An aspartate ended the target chain, presenting a negative charge on a short tail just beyond a helix. The target was a GNAT family N-acetyltransferase from Pseudomonadota, possibly a single domain of it, and the binder was a nanobody (VHH). All outcomes here were predicted from computer models of the bound pair, and neither structures nor binding were measured.

Target sequence: MASEGLSARTYVICATDSPRRVVGYYAIATAMEQRVALPSAKLRRGMPERVPFLLLARLAVARSFQGRGLGAHLLSDALRRCLSASEIAGTRGVIAHAIDQSAVQFYQRHGFILSPLGERIMLMPVEAVRALFPD

Starting nanobody: QVQLVESGGGLVQAGGSLRLSCAASGFTLSINSMHWYRQAPGKEREWVAAIRARRGKTHYADSVKGRFTISRDNAKNTVYLQMNSLKPEDTAVYYCNVNRMIGDVPQPQYWGQGTQVTVSS

Predicted structure:
Amino acid sequence: MASEGLSARTYVICATDSPRRVVGYYAIATAMEQRVALPSAKLRRGMPERVPFLLLARLAVARSFQGRGLGAHLLSDALRRCLSASEIAGTRGVIAHAIDQSAVQFYQRHGFILSPLGERIMLMPVEAVRALFPD
Amino acid sequence: QVQLVESGGGLVQAGGSLRLSCAASGFTLSINSMHWYRQAPGKEREWVAAIRARRGKTHYADSVKGRFTISRDNAKNTVYLQMNSLKPEDTAVYYCNVNRMIGDVPQPQYWGQGTQVTVSS
């Protein structure tokens, strides 16, 4: 589904043996969220009314490649790009919209927390993203 | 098999201190990123602190920065959370968590059962 009103960049991952076969994809966009929707008073304190996040939109694995753990690979790739982008833009973290309860559990298994920003809106603060990678 | 066991929770007055421990077995702490999370009643779980694999750089949520210190003892395969200047808002179940990468790929997490911290005014 095309994202209206957001400037987004789609990243596509292809099989090495079949470079034209898509394994999966995700999109990264910027998003502004109201300060009052952040999950804790400490995150809200001292911030502007709108808070910048990176939105991980639509992370999907092609049906023929599902069941192989490739979702985690896509997510790792996405988070590394988000971290690089956050070093330039100064974002507070990464949000993702989980399309169903199964997606909620997937994001939770990988360090996201459920947020009050909206139905099935997952959140990982930028410092938590940094901490996923070895130093 | 991976196992994480938290301890050190309890009742403490505001302004007091506690040290939480998370004993790990089935994996090596120094090559994994270790985290603390907490969950207060009726609220979503929130990230608190982490110590990164290898060099052990630490990261903190703004709400605890300056008051909490995460550390590890590789010989005991144990992660600690030293909590100082405790406030009633720190009351929660605290969970230890390994959230690690193999290469650049996030792995499934492992969680401890949690330890209760109650801060009275």

Residues are numbered sequentially along each chain, without an antibody numbering scheme. In the starting model, the binder's CDR1 and CDR2 met the target's last helix and tail, from Glu127 to Asp135. CDR3 reached across target Leu132 to the helices bearing Ser76 and His110, and framework residues added further contacts. Each variant was made from the working design, the best predicted binder up to that point, and compared with it.

## Variant 1: position 33

For p.Ser33Ile versus the starting design, the predicted advantage lay heavily with the start. Ser33, in CDR1, had hydrogen-bonded to the backbone of target Ala131. Isoleucine is larger and has no hydroxyl to make that bond, which may have mattered here, but the variant gave no reliable pose to inspect.

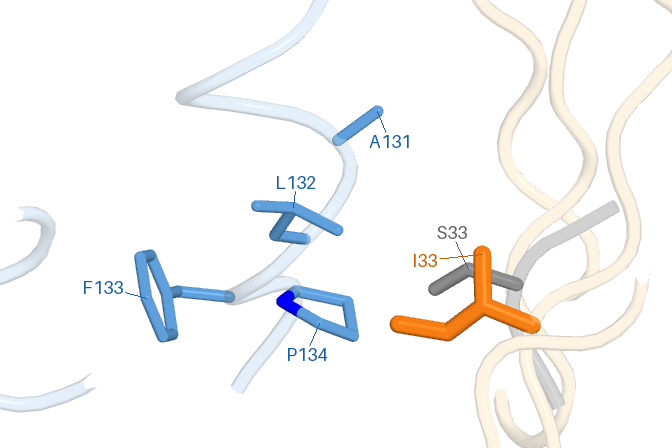
The p.Ser33Ile substitution near target Ala131 and Leu132, with the old side chain gray, the new one orange and target residues blue. Throughout, dashed lines are the polar contacts of just the one model drawn; a bond that most other predictions lack is treated as absent in the text.

## Variant 2: positions 52 and 53

What p.Arg52Trp + p.Ala53Arg did to predicted binding was weaken it severely. In CDR2, Arg52 had hydrogen-bonded to the backbone of target Arg130, Phe133 and Pro134, while Ala53 rested against Pro134. A rigid, uncharged tryptophan probably could not reproduce that network, though the complex was too uncertain to assign blame to either substitution.

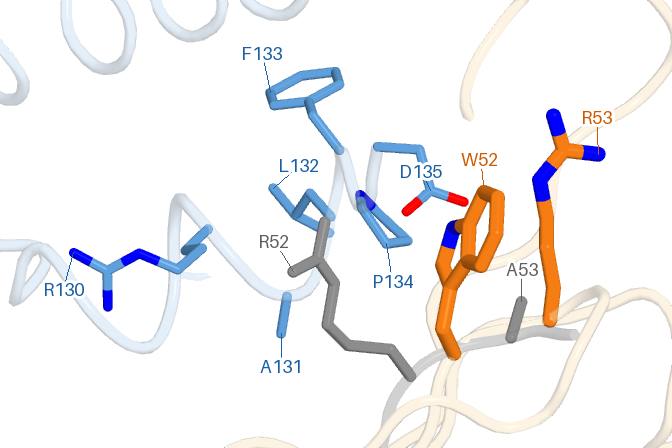
The p.Arg52Trp + p.Ala53Arg substitutions beside target Arg130 through Asp135.

## Variant 3: positions 33 and 56

Next to the working design, p.Ser33Arg + p.Gly56Asp was predicted to bind far worse. The backbone of CDR2 Gly56 had hydrogen-bonded to target Asp135, so an aspartate there risked charge repulsion, while arginine replaced the small serine beside target Ala131. Either could explain the lack of a dependable pose.

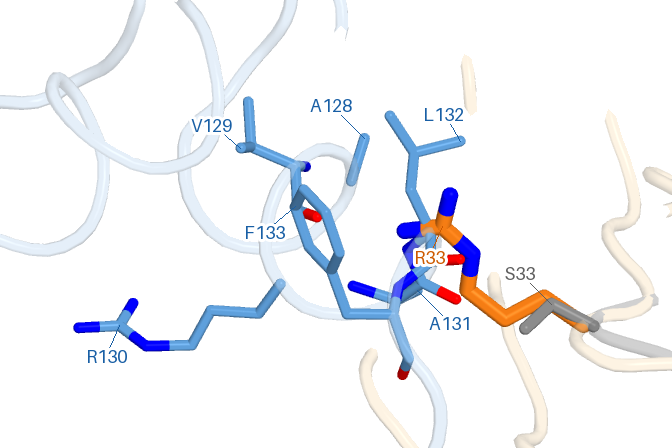
The p.Ser33Arg substitution, overlaid on the earlier design's pose, near target Ala131 and Leu132.

## Variant 4: positions 52 and 105

Between p.Arg52Leu + p.Val105Leu and the working design, the prediction strongly favored the working design. Leucine at 52 had no side-chain donor for the target's tail, and leucine at 105 enlarged a CDR3 residue that had leaned on target His73. The first seemed the harsher change, but no trustworthy complex emerged to confirm this.

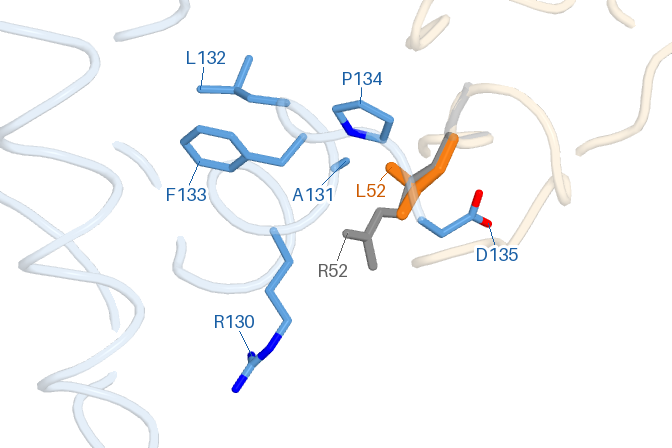
The p.Arg52Leu substitution, overlaid on the earlier design's pose, beside target Arg130 through Asp135.

## Variant 5: positions 52 and 106

The effect of p.Arg52Lys + p.Pro106Leu was to strengthen predicted binding. Lys52 kept the hydrogen bonds to the backbone of target Arg130 and Phe133, gave up the one to Pro134, and formed a salt bridge with Asp135. In CDR3, Pro106 had lain against target Ser76 and His110. Leu106 still touched His110, reached target Leu132 and hydrogen-bonded to Ser76 through its backbone, plausibly using the amide hydrogen that proline lacks.

Elsewhere, the backbone of binder Asp104 gained a hydrogen bond to target Arg80, while binder Arg54 and Lys57 lost their contacts with the tail. Neither substitution was tested alone, and both were carried into the working design.

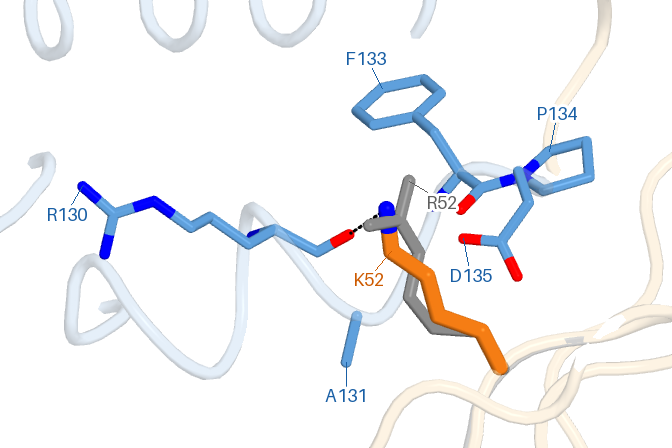
The p.Arg52Lys substitution with target Arg130, Phe133 and Asp135.

## Variant 6: positions 33 and 107

Compared with the working design, p.Ser33Gln + p.Gln107Arg was expected to bind much more weakly. Gln33 lost serine's hydrogen bond and only grazed target Ala131 and Leu132, and CDR3 position 107 stayed marginal, near target His110. Binder Pro108 gained contact with target Arg109, but binder Arg55 left target Asp135, and binder His59 lost its hydrogen bond to target Glu127. Together these changes suggested a looser fit along the last helix and tail.

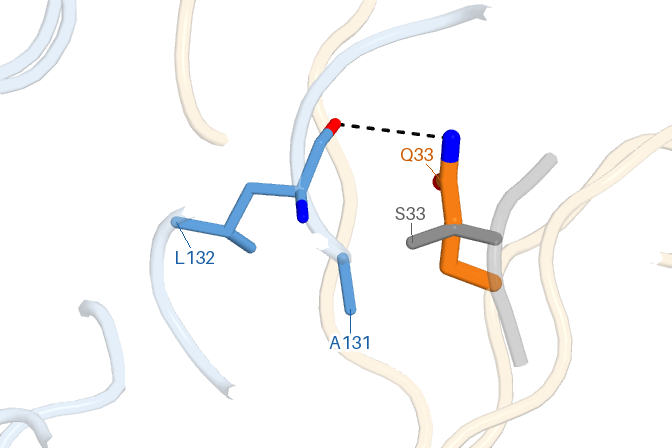
The p.Ser33Gln substitution beside target Ala131 and Leu132.

## Variant 7: positions 105 and 108

For p.Val105Gly + p.Pro108Thr against the working design, the computed advantage went to the working design by a wide margin. Val105 had nestled against target Ala72 and His73, and Pro108 had brushed target Arg109 and His110. No credible pose was found. Adding a glycine and removing a proline may have left CDR3 too flexible, besides deleting a nonpolar contact.

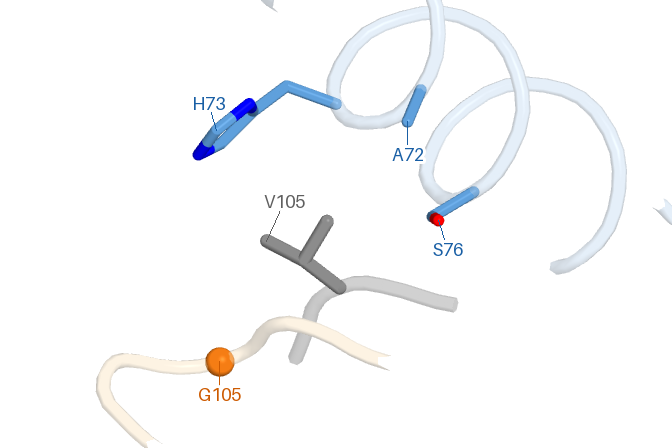
The p.Val105Gly substitution, overlaid on the earlier design's pose, near target Ala72, His73 and Ser76.

## Variant 8: positions 33 and 104

What p.Ser33Lys + p.Asp104Ser did was sharply reduce predicted binding. Asp104 had formed a salt bridge with target Arg80, which a neutral serine cannot do, and lysine put a long, charged side chain where Ser33 had bonded to target Ala131. With the placement unresolved, the two costs could not be separated.

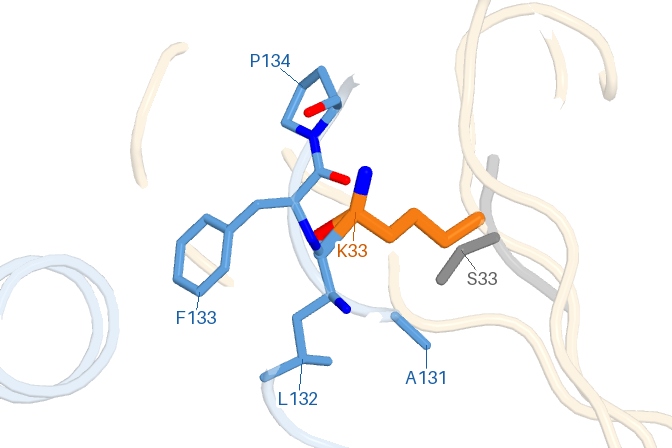
The p.Ser33Lys substitution near target Ala131 through Pro134.

## Variant 9: position 99

Next to the working design, p.Asn99Gln was predicted to bind about equally well. Asn99, in CDR3, had rested on target Leu132, and glutamine, the same amide on a longer arm, did likewise. The substitution was not adopted at this point.

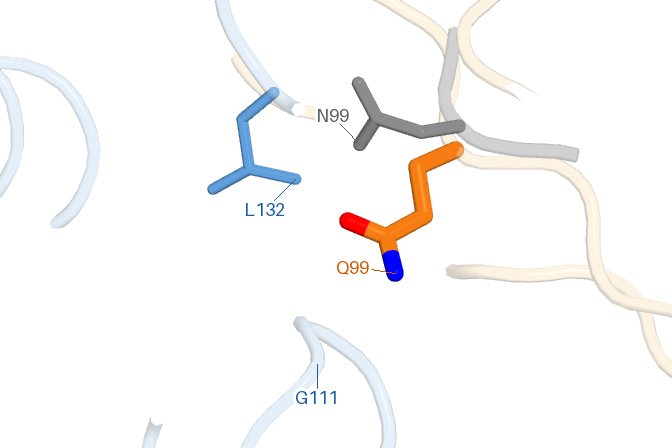
The p.Asn99Gln substitution near target Gly111 and Leu132.

## Variant 10: positions 33 and 52

Setting p.Ser33Arg + p.Lys52Arg against the working design gave the working design a large predicted advantage. The models did not settle on a pose. Arginine at 52 had bonded well to the target's tail in the starting model, so suspicion fell more on Arg33, which replaced the hydroxyl beside target Ala131 with bulk and charge.

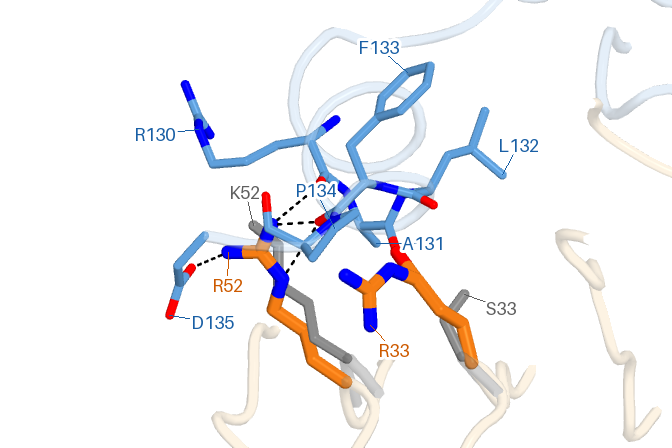
The p.Ser33Arg + p.Lys52Arg substitutions beside target Arg130 through Asp135.

## Variant 11: positions 33 and 105

The p.Ser33Ile + p.Val105Ile pair weakened predicted binding greatly. Position 33 again lost the hydroxyl that had bonded to target Ala131, while position 105 grew by one carbon beside target Ala72 and His73. No convincing complex resulted, echoing variant 1, where Ile33 had been the only change.

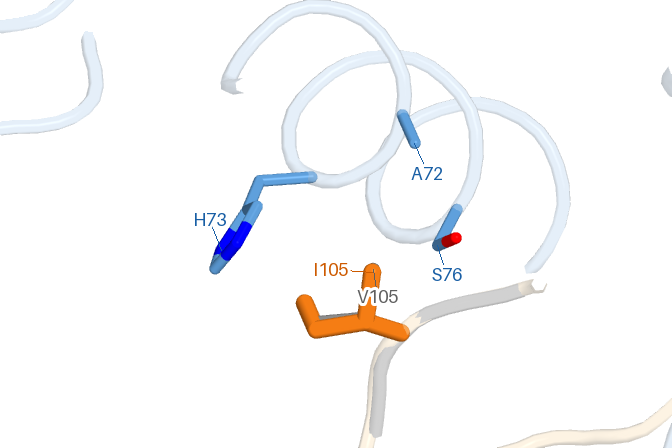
The p.Val105Ile substitution near target Ala72, His73 and Ser76.

## Variant 12: positions 99 and 105

Relative to the working design, p.Asn99Asp + p.Val105Ile was modelled as a far poorer binder. Aspartate resembles asparagine in shape but would bring a charge against nonpolar target Leu132, where shedding water is costly. That was only a possible cause, since position 105 also changed and the pose was uncertain.

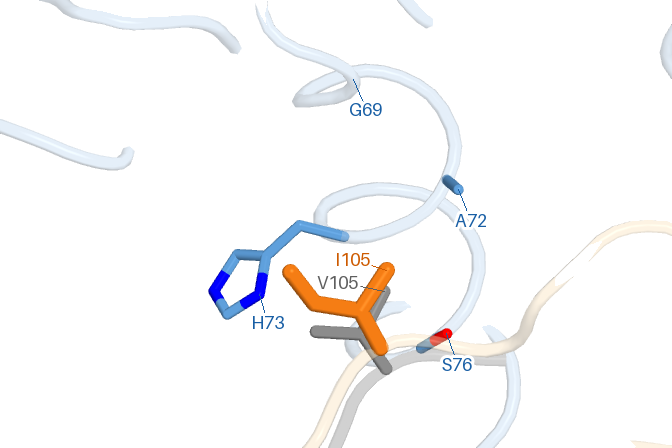
The p.Val105Ile substitution with target Gly69, Ala72, His73 and Ser76.

## Variant 13: positions 33 and 52

For p.Ser33Ala + p.Lys52Ser versus the working design, the predicted advantage stayed with the working design. Ala33 merely skimmed target Ala131. Ser52, apparently too short, lost lysine's hydrogen bonds to the target backbone and its salt bridge with Asp135. Binder Lys57 regained contact with Asp135, but binder His59 lost its bond to target Glu127.

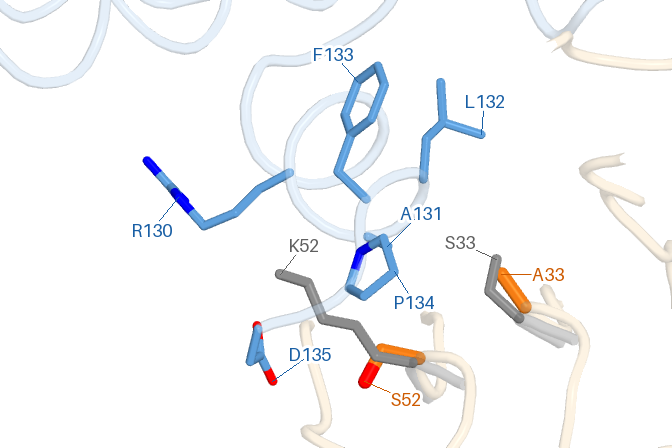
The p.Ser33Ala + p.Lys52Ser substitutions beside target Arg130 through Asp135.

## Variant 14: positions 50 and 108

What p.Ala50Phe + p.Pro108Ser did to computed binding was weaken it drastically. Ala50, in CDR2, had made glancing contact with target Ala131, as had Pro108 with target Arg109 and His110. A phenyl ring may have lacked room, or serine may have loosened CDR3, but there was no reliable structure to decide between them.

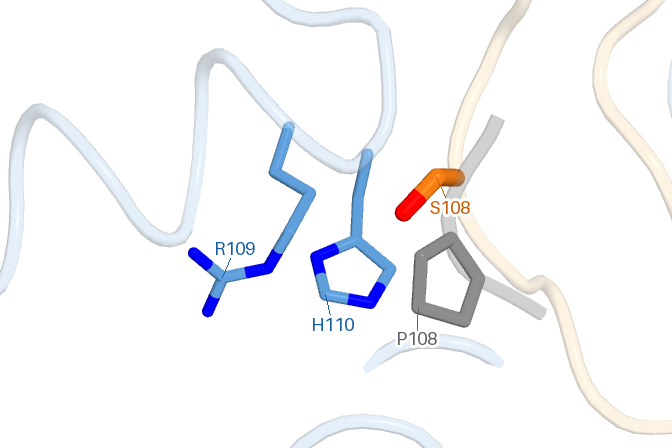
The p.Pro108Ser substitution near target Arg109 and His110.

## Variant 15: positions 29 and 33

Next to the working design, p.Leu29Val + p.Ser33Ile was predicted to bind better. Ile33 traded the hydrogen bond to target Ala131 for nonpolar packing against Leu132. CDR1 position 29 had no consistent target contact before or after. Binder Pro108 settled against target Arg109, and binder Arg55 left target Asp135.

Ile33 had fared badly in variants 1 and 11, both of which retained Leu29. The smaller Val29 may have let CDR1 accommodate it, although the contacts did not show how, and Val29 was never tested alone. Both substitutions entered the working design.

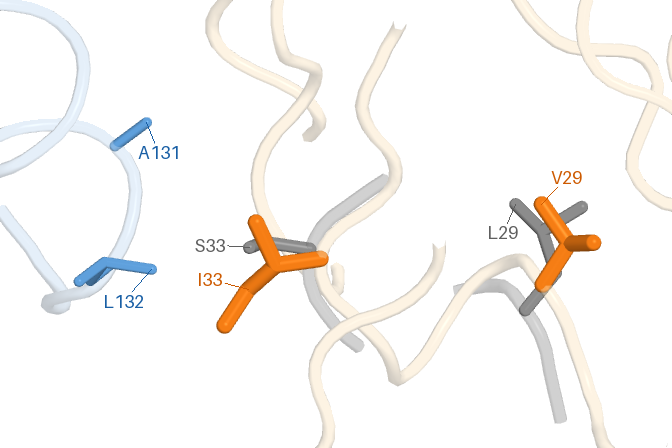
The p.Leu29Val + p.Ser33Ile substitutions, with target Ala131 and Leu132.

## Variant 16: position 99

For p.Asn99Gln versus the updated working design, the predicted advantage went to the variant. Where Asn99 had rested on target Leu132, Gln99 now hydrogen-bonded to the backbone of target His110. The same substitution had tied in variant 9, so its value apparently depended on the new CDR1. Perhaps Ile33, by occupying Leu132, encouraged the longer amide to turn elsewhere. Gln99 was carried forward.

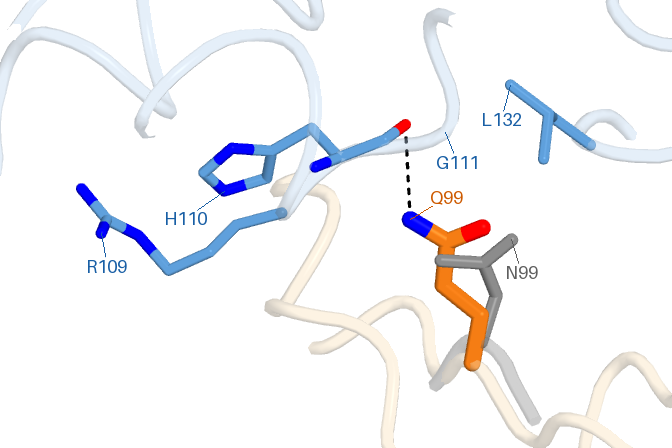
The p.Asn99Gln substitution with target His110, Gly111 and Leu132.

## Variant 17: position 105

What p.Val105Ile did to predicted binding was leave it essentially unchanged. Isoleucine lay against target Ala72 and His73 just as valine had, and Val105 was retained. This tolerance suggested that the accompanying substitutions had caused the losses in variants 11 and 12, although the background had since changed.

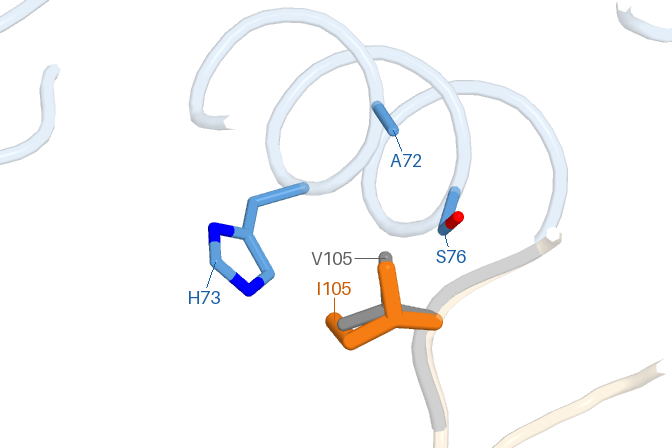
The p.Val105Ile substitution beside target Ala72, His73 and Ser76.

## Variant 18: positions 33 and 52

Beside the working design, p.Ile33Val + p.Lys52Leu was expected to bind far worse. Valine shortened the side chain touching target Leu132, and leucine removed the amine that had engaged target Arg130, Phe133 and Asp135. The pose was not dependable, but the result matched every other variant with an uncharged residue at 52.

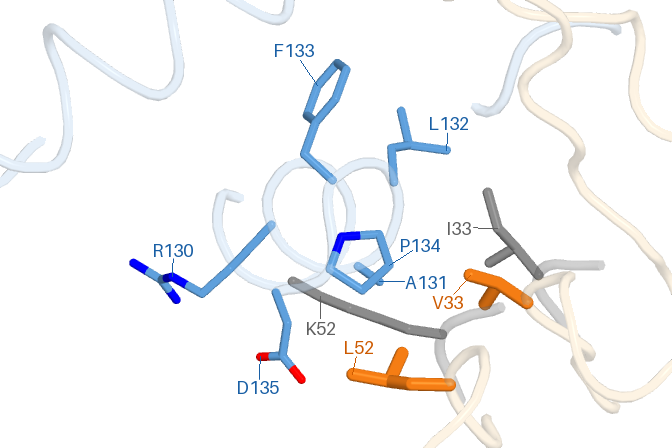
The p.Ile33Val + p.Lys52Leu substitutions beside target Arg130 through Asp135.

## The final design

The best design overall was variant 16, carrying p.Leu29Val + p.Ser33Ile + p.Arg52Lys + p.Asn99Gln + p.Pro106Leu. Its interface was modelled with confidence, and it was predicted to bind far better than the start.

Final nanobody: QVQLVESGGGLVQAGGSLRLSCAASGFTVSINIMHWYRQAPGKEREWVAAIKARRGKTHYADSVKGRFTISRDNAKNTVYLQMNSLKPEDTAVYYCNVQRMIGDVLQPQYWGQGTQVTVSS

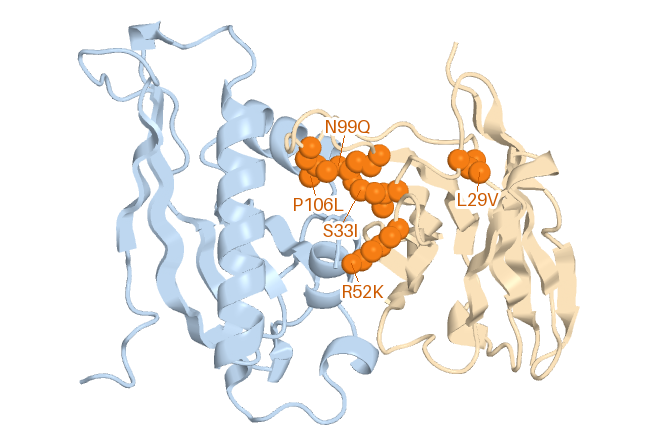
The whole final complex, with the target pale blue, the binder pale orange and the side chains that differ from the start as orange spheres.

## What the target wanted

At the target's tail, the predictions favored a long, positive side chain at binder position 52, with lysine reaching both the backbone and Asp135. Around target Leu132 they favored nonpolar side chains: Leu106, introduced with Lys52, and Ile33, which succeeded only alongside Val29. In that setting, they preferred glutamine at 99, long enough to bond to the backbone of target His110.

Valine or isoleucine at binder position 105 suited target Ala72 and His73. Binder Asp104 stayed at target Arg80, and binder Pro108 at target Arg109. Other contacts went untested, including binder Trp47 and His59 with target Glu127, binder Asp62 with target Arg92, and binder Met101 with target Phe133.

The predictions disfavored designs with an uncharged residue at 52, a long polar or charged one at 33, aspartate at 56 or 99, phenylalanine at 50, serine at 104, glycine at 105, or a replacement for Pro108. All of these came from paired substitutions, so they marked combinations to avoid more firmly than individual residues.